Scientist: A tryptophan sits amid a stretch of oily helices on our target, a WecB/TagA/CpsF family glycosyl transferase from Methylophilaceae. The binder facing it is a helical miniprotein of 91 residues.

The target sequence is: MLNNTTVYIAGYPVRETTQNGLVNSIFSRISASKKSVLFFANTNFIVNCRLLAERFYIDDVVIVNDGLGMDIASILMHGRKFKANLNGTDFMPYFFSESQKKLRVFLLGGSPTAINGAACYLEQKLGHVVVGTCDGYDGIKNASNLVDIINAASTDVVLVALGNAQQEEWILDNYQQINANFFAGVGGLFDFWSGDKPRAPKWLQNIRMEWFYRLCIEPKRLYKRYTLDVLRFLVSCIQYRKQGVK

The starting design is: SEEEERKEKRRDELALELIAAFADLHDVFSGYDFGDDVFEKLRAAFAKMDGLDFEVHFRVLFPDDPEIAAFAAEKMERIFDAIDELIELAR

Predicted complex (target, then binder):
């Protein structure tokens, strides 16, 4: 068996792995009828999921590092970077492309426009089956017994885009009762899949400036995320390291 | 080792510099009333660029306040300098 290293970031158990290692682990568990819950940790996750942190210490849950902020945290706490960036925007299409079977996918969250565009993308570009959707606004408010709906659809995978910490809490509260073996909290993935929010130009991504591009095109929505949450994140990393807590 | 202790102290200093710079940026952004058309102006500016100039972009965000734009740009430069040094320390 491959050794998977846990890197503790501000009290969160983050798995250090590669895209291929993570995909193989998930499909191995699917084949054994074991559930996998995947969360992508960025600065927003670390700050906003604090009340859930103890619930991530279970075998079914895997947290992976998403973005430059997590590398900065690892450098501050452990003196080194993660060996790979496991961001959800790149990992999720890779996961679906590596499946040898068409997967039956249920989508929860996002706006009606974003979730419908994401469903189209999943079917037309990734080649899987969307068995149902429930948007994060009127859809989730009006849903009665969403677990039964998902189970009636013979679902293989549930993707939840309700934002940190709502998506993580929803998955942790419900995944045991859902007859699916893979669950992921995917944040803004539906917005990117639908085309509602363009990626930064490639040259900006290559110099690690995508966050600045995003801030500049949506400053009112994102300024707190890219200033205050980063500040809170840095303070949390320093506090945990100084207290000798992982 | 002494080298690892020196690096750890420098990482702590850089973390504090990052915290201060992000706090200053937060203060700049909080309470500012961004115009309705700023989003399209920024997209047009990014489409025409062949490089990054923080002050140019912050002047679009703060069109009536060039000193605020310059201040924000300075803080961004300090942030990138600190991040670059942190990454170098990890090599």
């Amino acid at each position: 068996m491959l050794n998977n290293t846990t890197v503790y970031i501000a009290g969160y158990p983050v798995r250090e792995t590669t895209q291929n290692g993570l995909v193989n682990s998930i499909f191995s568990r699917i084949s054994a009828s074991k559930k996998s819950v995947l969360f992508f940790a960025n600065t927003n996750f670390i700050v906003n999921c604090r009340l859930l942190a103890e619930r991530f210490y279970i075998d079914d849950v895997v947290i992976v590092n998403d973005g430059l902020g997590m590398d900065i945290a690892s450098i501050l706490m452990h003196g080194r970077k993660f060996k790979a960036n496991l961001n959800g925007t790149d990992f999720m299409p890779y996961f679906f492309s590596e499946s040898q079977k068409k997967l039956r996918v249920f989508l929860l969250g996002g706006s009606p426009t974003a979730i419908n565009g994401a469903a189209c993308y999943l079917e037309q570009k990734l080649g899987h089956v969307v068995v149902g959707t429930c948007d994060g606004y009127d859809g989730i408010k009006n849903a009665s017994n969403l677990v039964d709906i998902i189970n009636a659809a013979s679902t293989d995978v549930v993707l939840v885009a309700l934002g940190n910490a709502q998506q993580e809490e929803w998955i942790l509260d419900n995944y045991q009762q859902i007859n699916a073996n893979f669950f992921a909290g995917v944040g803004g993935l539906f917005d990117f899949w639908s085309g509602d929010k363009p990626r930064a130009p490639k040259w900006l991504q290559n110099i690690r400036m995508e966050w600045f591009y995003r801030l500049c095109i949506e400053p009112k929505r994102l300024y707190k995320r890219y200033t205050l949450d980063v500040l809170r994140f840095l303070v949390s990393c320093i506090q945990y390291r100084k207290q000798g807590v992982k | 080792s002494e080298e690892e202790e020196r690096k750890e102290k420098r990482r702590d200093e850089l973390a504090l510099e990052l915290i201060a710079a992000f706090a200053d940026l937060h203060d700049v952004f909080s309470g500012y009333d961004f115009g309705d058309d700023v989003f399209e102006k920024l997209r047009a500016a990014f489409a025409k660029m062949d490089g990054l100039d923080f002050e140019v972009h912050f002047r679009v965000l703060f069109p009536d306040d060039p000193e605020i734009a310059a201040f924000a740009a300075e803080k961004m430069e300090r942030i990138f300098d600190a991040i670059d040094e942190l990454i170098e320390l990890a090599r």

Colleague: That tryptophan is the target's W211, beside F212. The site also includes the target's I75 and L76, and charged residues such as R208 and R241. Every structure and outcome here comes from a computer model, so it is plausible but unconfirmed by measurement.

Scientist: The first mutant combines L52->G and M76->S. The binder's loop residue L52 rests on the target's M209, and M76, in helix 4, on W211 and F212. What happens?

Colleague: The pair is predicted to be neutral, so the starting design stays. G52 hardly reaches the target's M209, and S76 keeps only W211. New packing by the binder's F22 and L25 may compensate.

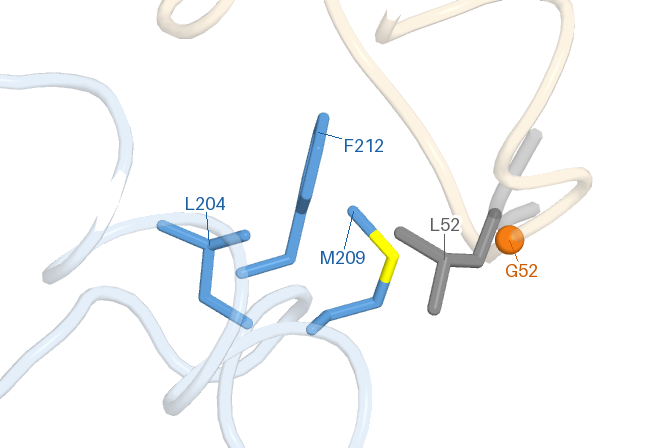
L52->G is shown near the target's L204, M209 and F212, with the old side chain gray, the new residue orange and the target's residues blue. The close-ups each come from a single predicted structure, whose polar contacts are dashed; the text follows the consensus of the predictions, so the two can differ.

Scientist: What about E8->K with L61->K? In helix 1, E8 forms a salt bridge with the target's R241, while L61 in helix 3 grazes C216 and P219.

Colleague: That mutant ranks worse. K8 loses the bridge, and K61 only brushes the target's C216. Repulsion from R241 or a charge beside a nonpolar surface could be responsible, but the two swaps can't be separated.

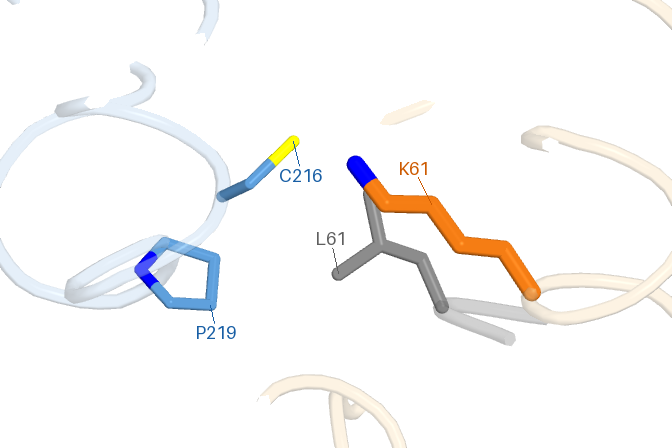
L61->K is shown beside the target's C216 and P219.

Scientist: And L52->V alone, shortening the leucine that lies on the target's M209?

Colleague: It is predicted to be harmless, without any gain. V52 touches the target's W203 and M209, so a smaller hydrophobic side chain seems sufficient.

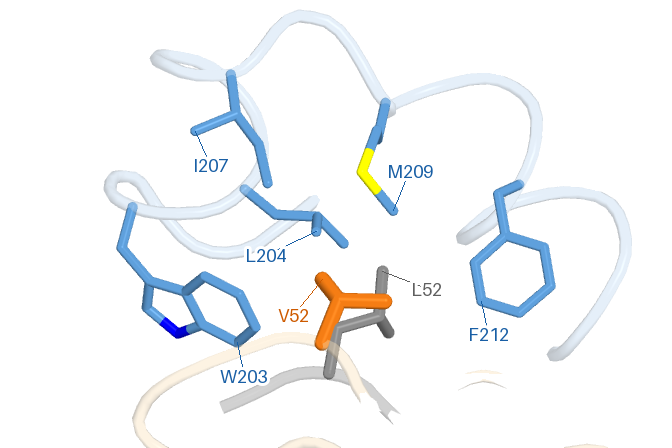
L52->V appears with the target's W203, I207 and M209.

Scientist: D12 in helix 1 also pairs with the target's R241. What does D12->Q do?

Colleague: The ranking hardly moves. Uncharged Q12 has no lasting contact with the target, which suggests this salt bridge contributes little.

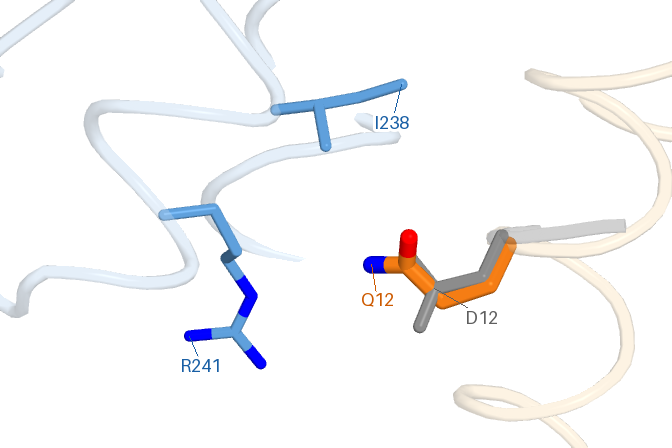
D12->Q is drawn near the target's I238 and R241.

Scientist: In helix 4, I87 only skims the target's L68, I75 and K81. How does I87->F fare?

Colleague: The modelled interface improves, and this becomes the best design so far. F87 packs against all three, plus the target's D71 and R208. The larger ring probably fills space that isoleucine leaves open, meeting both hydrophobic residues and the carbon stems of charged ones.

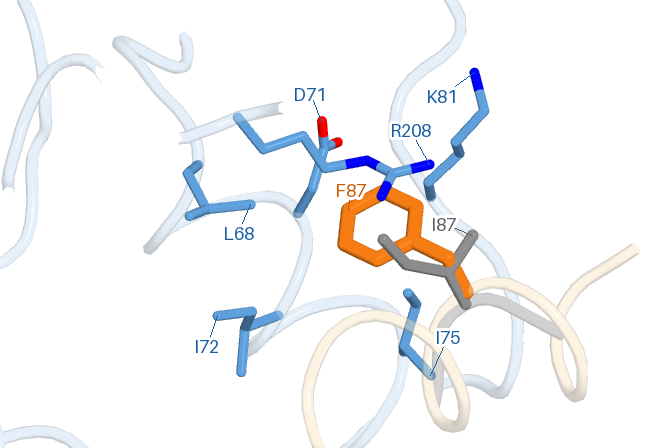
I87->F is shown among the target's L68, D71, I75, K81 and R208.

Scientist: With F87 in place, what about S30->A, in the loop against the target's Y223?

Colleague: It is predicted to be neutral and isn't kept. Alanine still meets Y223, so the serine hydroxyl looks dispensable.

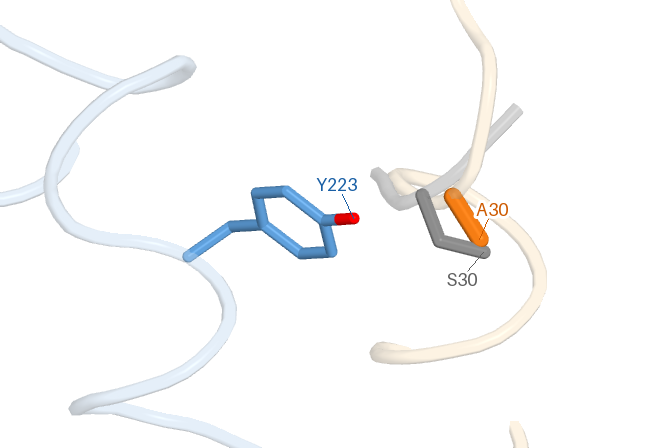
S30->A appears beside the target's Y223.

Scientist: F58 in helix 3 leans on the target's F212. What follows from F58->I?

Colleague: The mutant ranks about level with the best design so far. I58 retains that contact, so the packing apparently doesn't require a ring.

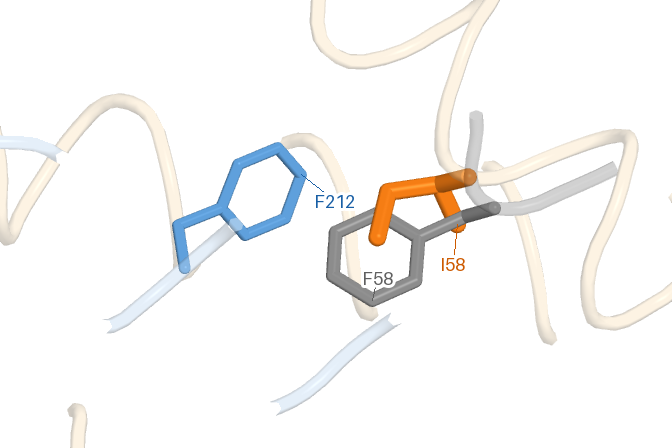
F58->I is drawn with the target's F212.

Scientist: And E8->D, at the glutamate that bridges to the target's R241?

Colleague: The modelled interface is no better or worse. Aspartate is shorter but carries the same charge, and the salt bridge survives.

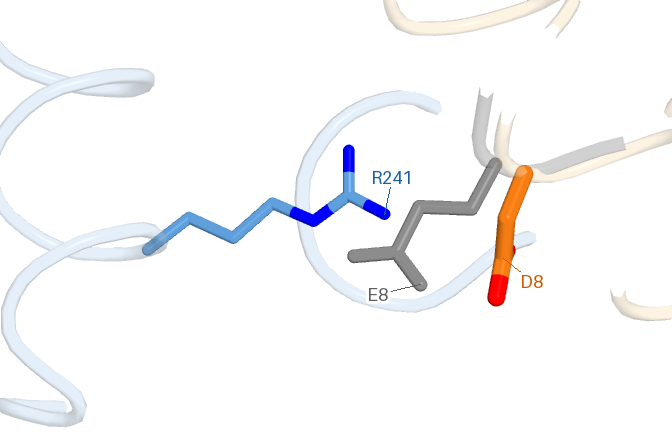
E8->D is shown next to the target's R241.

Scientist: I19 in helix 1 sits against the target's L231 and L234. What does I19->S do?

Colleague: It is predicted to be harmless. S19 makes only glancing contact with those leucines and the target's I238. The contacts don't explain why losing this packing costs nothing evident.

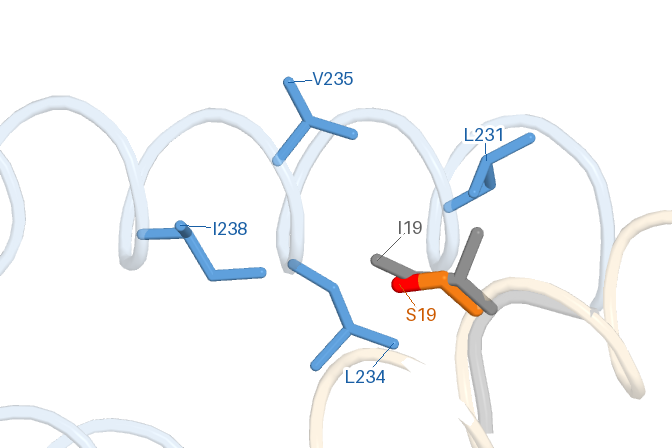
I19->S appears with the target's L231, L234, V235 and I238.

Scientist: F39, early in helix 2, touches the target's I217. How about F39->P?

Colleague: This mutant is a better predicted binder, so P39 joins F87 in the best design so far. Proline still touches I217, and the binder's L25 gains the target's T227, though the salt bridge from the binder's D84 to R208 goes. Proline often suits a helix's first turn, which may matter here, since the contacts offer no clear explanation.

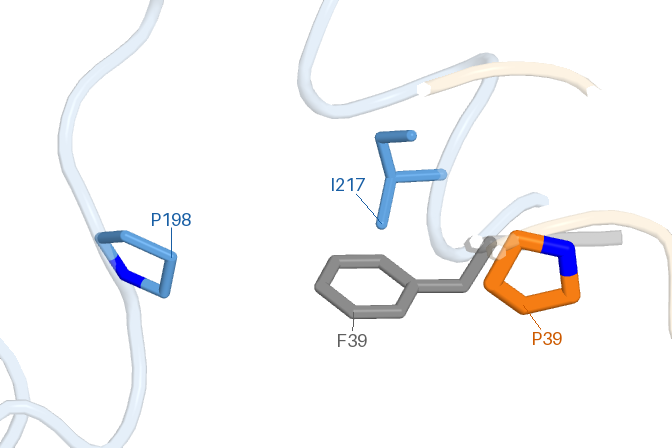
F39->P is drawn near the target's P198 and I217.

Scientist: Then take P39->S with L52->P. P39 meets the target's I217, and L52 now lies across W203, I207 and M209.

Colleague: Together they are predicted to be neutral, and neither is carried forward. S39 touches the target's I217 and hydrogen-bonds to its backbone, while P52 keeps W203 and I207. Serine also suits the start of a helix, which could explain why it can stand in for proline.

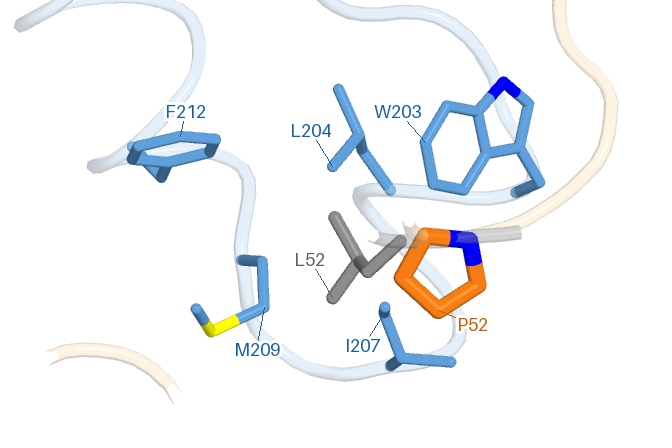
L52->P, one of the paired swaps, is shown with the target's W203, I207 and M209.

Scientist: What if L52->P comes alone, replacing the leucine on those same three target residues?

Colleague: It ranks about the same as well. P52 holds only the target's I207, while the binder's M76 picks up M209, perhaps offsetting the loss.

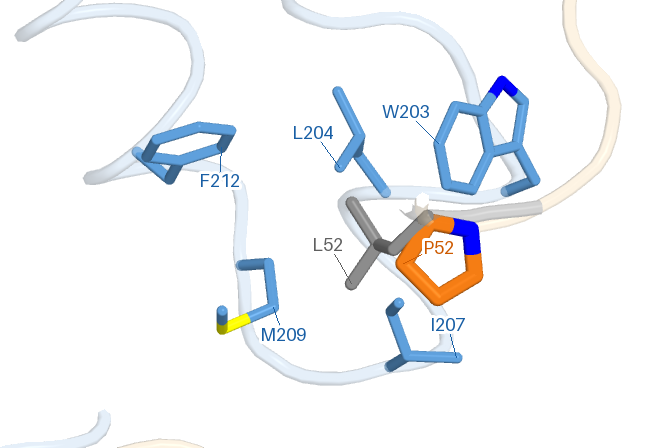
L52->P alone appears near the target's W203, I207 and M209.

Scientist: Does S30->A, at the contact with the target's Y223, behave differently now that P39 is present?

Colleague: Again the swap is predicted to be neutral. A30 keeps the contact, so either small side chain seems to serve.

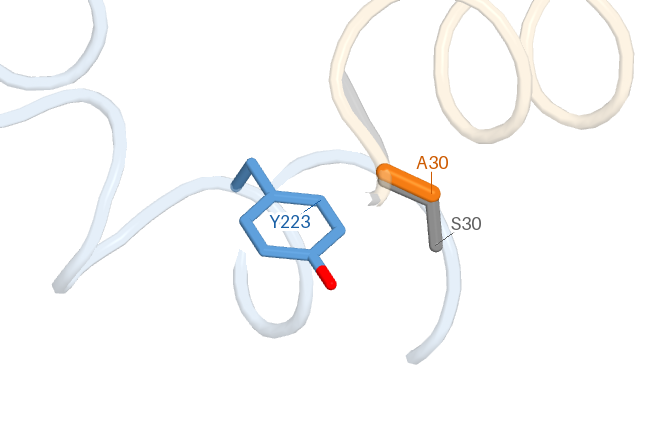
S30->A is drawn against the target's Y223.

Scientist: Consider two loop swaps, F34->Y and L52->S. F34 rests on the target's P219, and L52 on W203, I207 and M209.

Colleague: The modelled interface deteriorates. Y34 touches the target's P219 and K220, but S52 has no stable contact, and the binder's P39 loses I217. A polar serine may suit that oily patch poorly. Still, the earlier mutant with glycine there holds its rank with little contact, so the tyrosine could be at fault too.

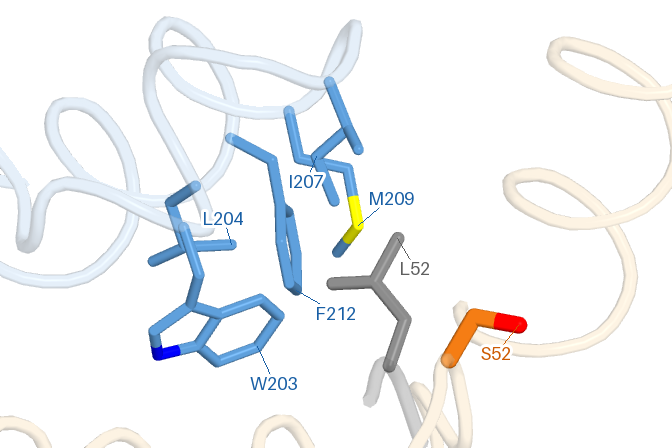
L52->S is shown by the target's W203, I207 and M209.

Scientist: L86 in helix 4 lies against the target's I75 and L76. What about L86->R?

Colleague: It is predicted to be strongly deleterious. The model can't place this binder with any confidence, so there are no new contacts to trust. Most likely, pushing a long, charged side chain against two hydrophobic residues disrupts the fit.

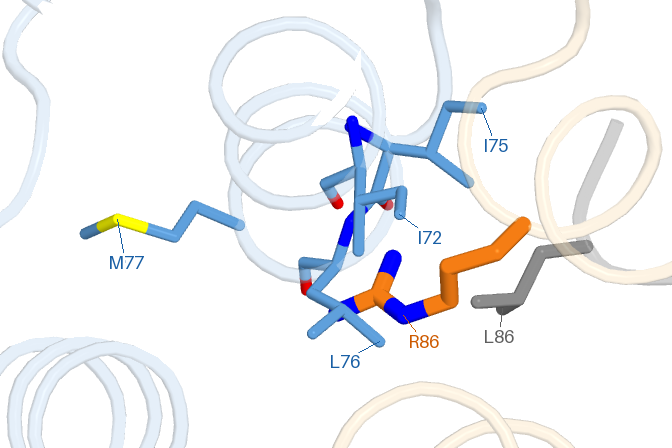
L86->R is laid onto the earlier design's pose, near the target's I72, I75, L76 and M77.

Scientist: How do L42->S and M76->T fare together? L42 in helix 2 touches the target's C216, and M76 touches W211 and F212.

Colleague: The pair is predicted to be helpful, and both enter the best design so far. S42 hydrogen-bonds to the backbone of the target's C216 and packs against C216 and I217, while T76 retains both aromatic partners. The binder's L25 also gains W211, and its V38 gains P219. The hydrogen bond or a closer fit of smaller side chains may help, but neither swap can take the credit alone.

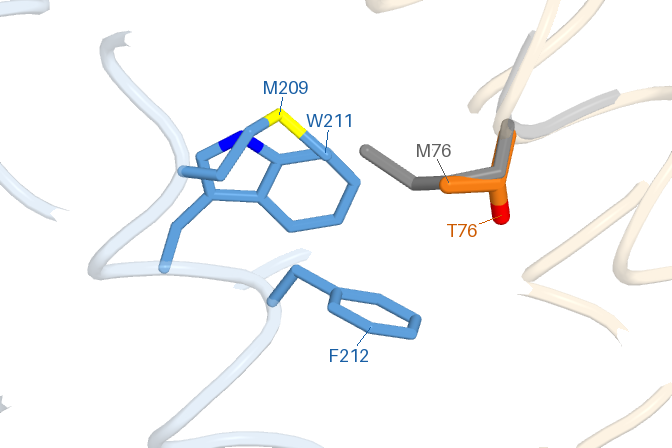
M76->T appears with the target's M209, W211 and F212.

Scientist: I79 in helix 4 also touches the target's W211. What does I79->F do?

Colleague: It gives a poorer predicted binder, so isoleucine stays. F79 still meets W211 and the binder's F80 gains it, but F22, L25 and T76 all lose it. The bulkier ring probably crowds those binder neighbors away from the tryptophan.

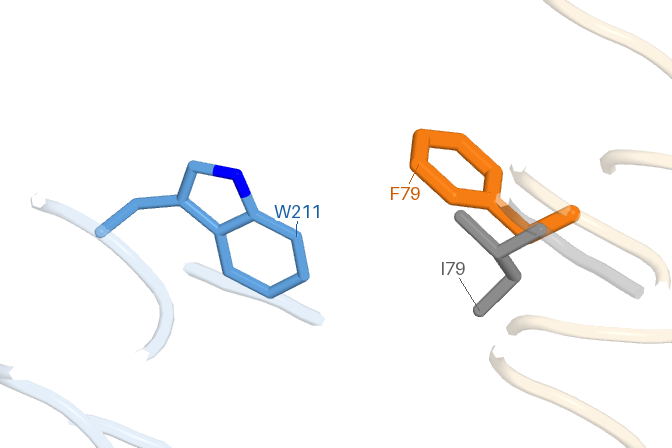
I79->F is drawn beside the target's W211.

Scientist: Which design comes out best overall?

Colleague: The one carrying F39->P, L42->S, M76->T and I87->F. It ranks far better than the start, and its interface is predicted with confidence.

Its sequence is: SEEEERKEKRRDELALELIAAFADLHDVFSGYDFGDDVPEKSRAAFAKMDGLDFEVHFRVLFPDDPEIAAFAAEKTERIFDAIDELFELAR

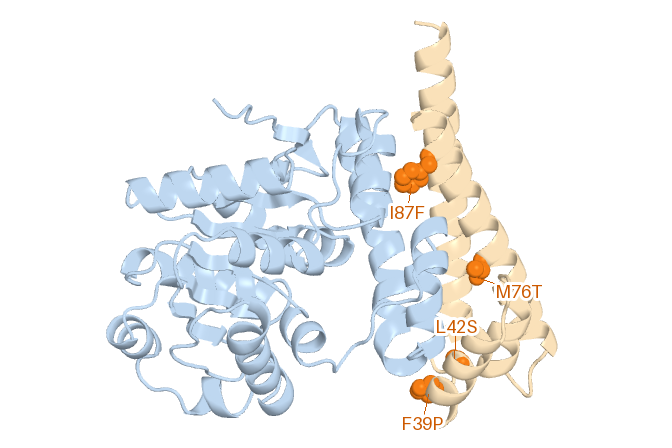
The whole final complex shows the target in pale blue and the binder in pale orange, with side chains that differ from the start as orange spheres.

Scientist: So what does this target want from a binder?

Colleague: The predictions favor a broad hydrophobic face with side chains sized to each spot. The binder's F22, L25, T76 and I79 share the target's W211, while its F46, F54, H57 and F58 gather around F212, though several of these are never varied. At the target's I75 patch, the favored residues are leucine at binder position 86 and a large aromatic ring at 87.

Near the target's C216 and I217, the model prefers compact residues: proline or perhaps serine at binder position 39, and a hydrogen-bonding serine at 42, at least alongside threonine at 76. Binder positions 12, 19, 30, 52 and 58 allow some latitude, and either acidic residue serves at 8.

Above all, the predictions argue against arginine at 86. They also disfavor extra bulk at 79, lysines at both 8 and 61, and tyrosine at 34 combined with serine at 52.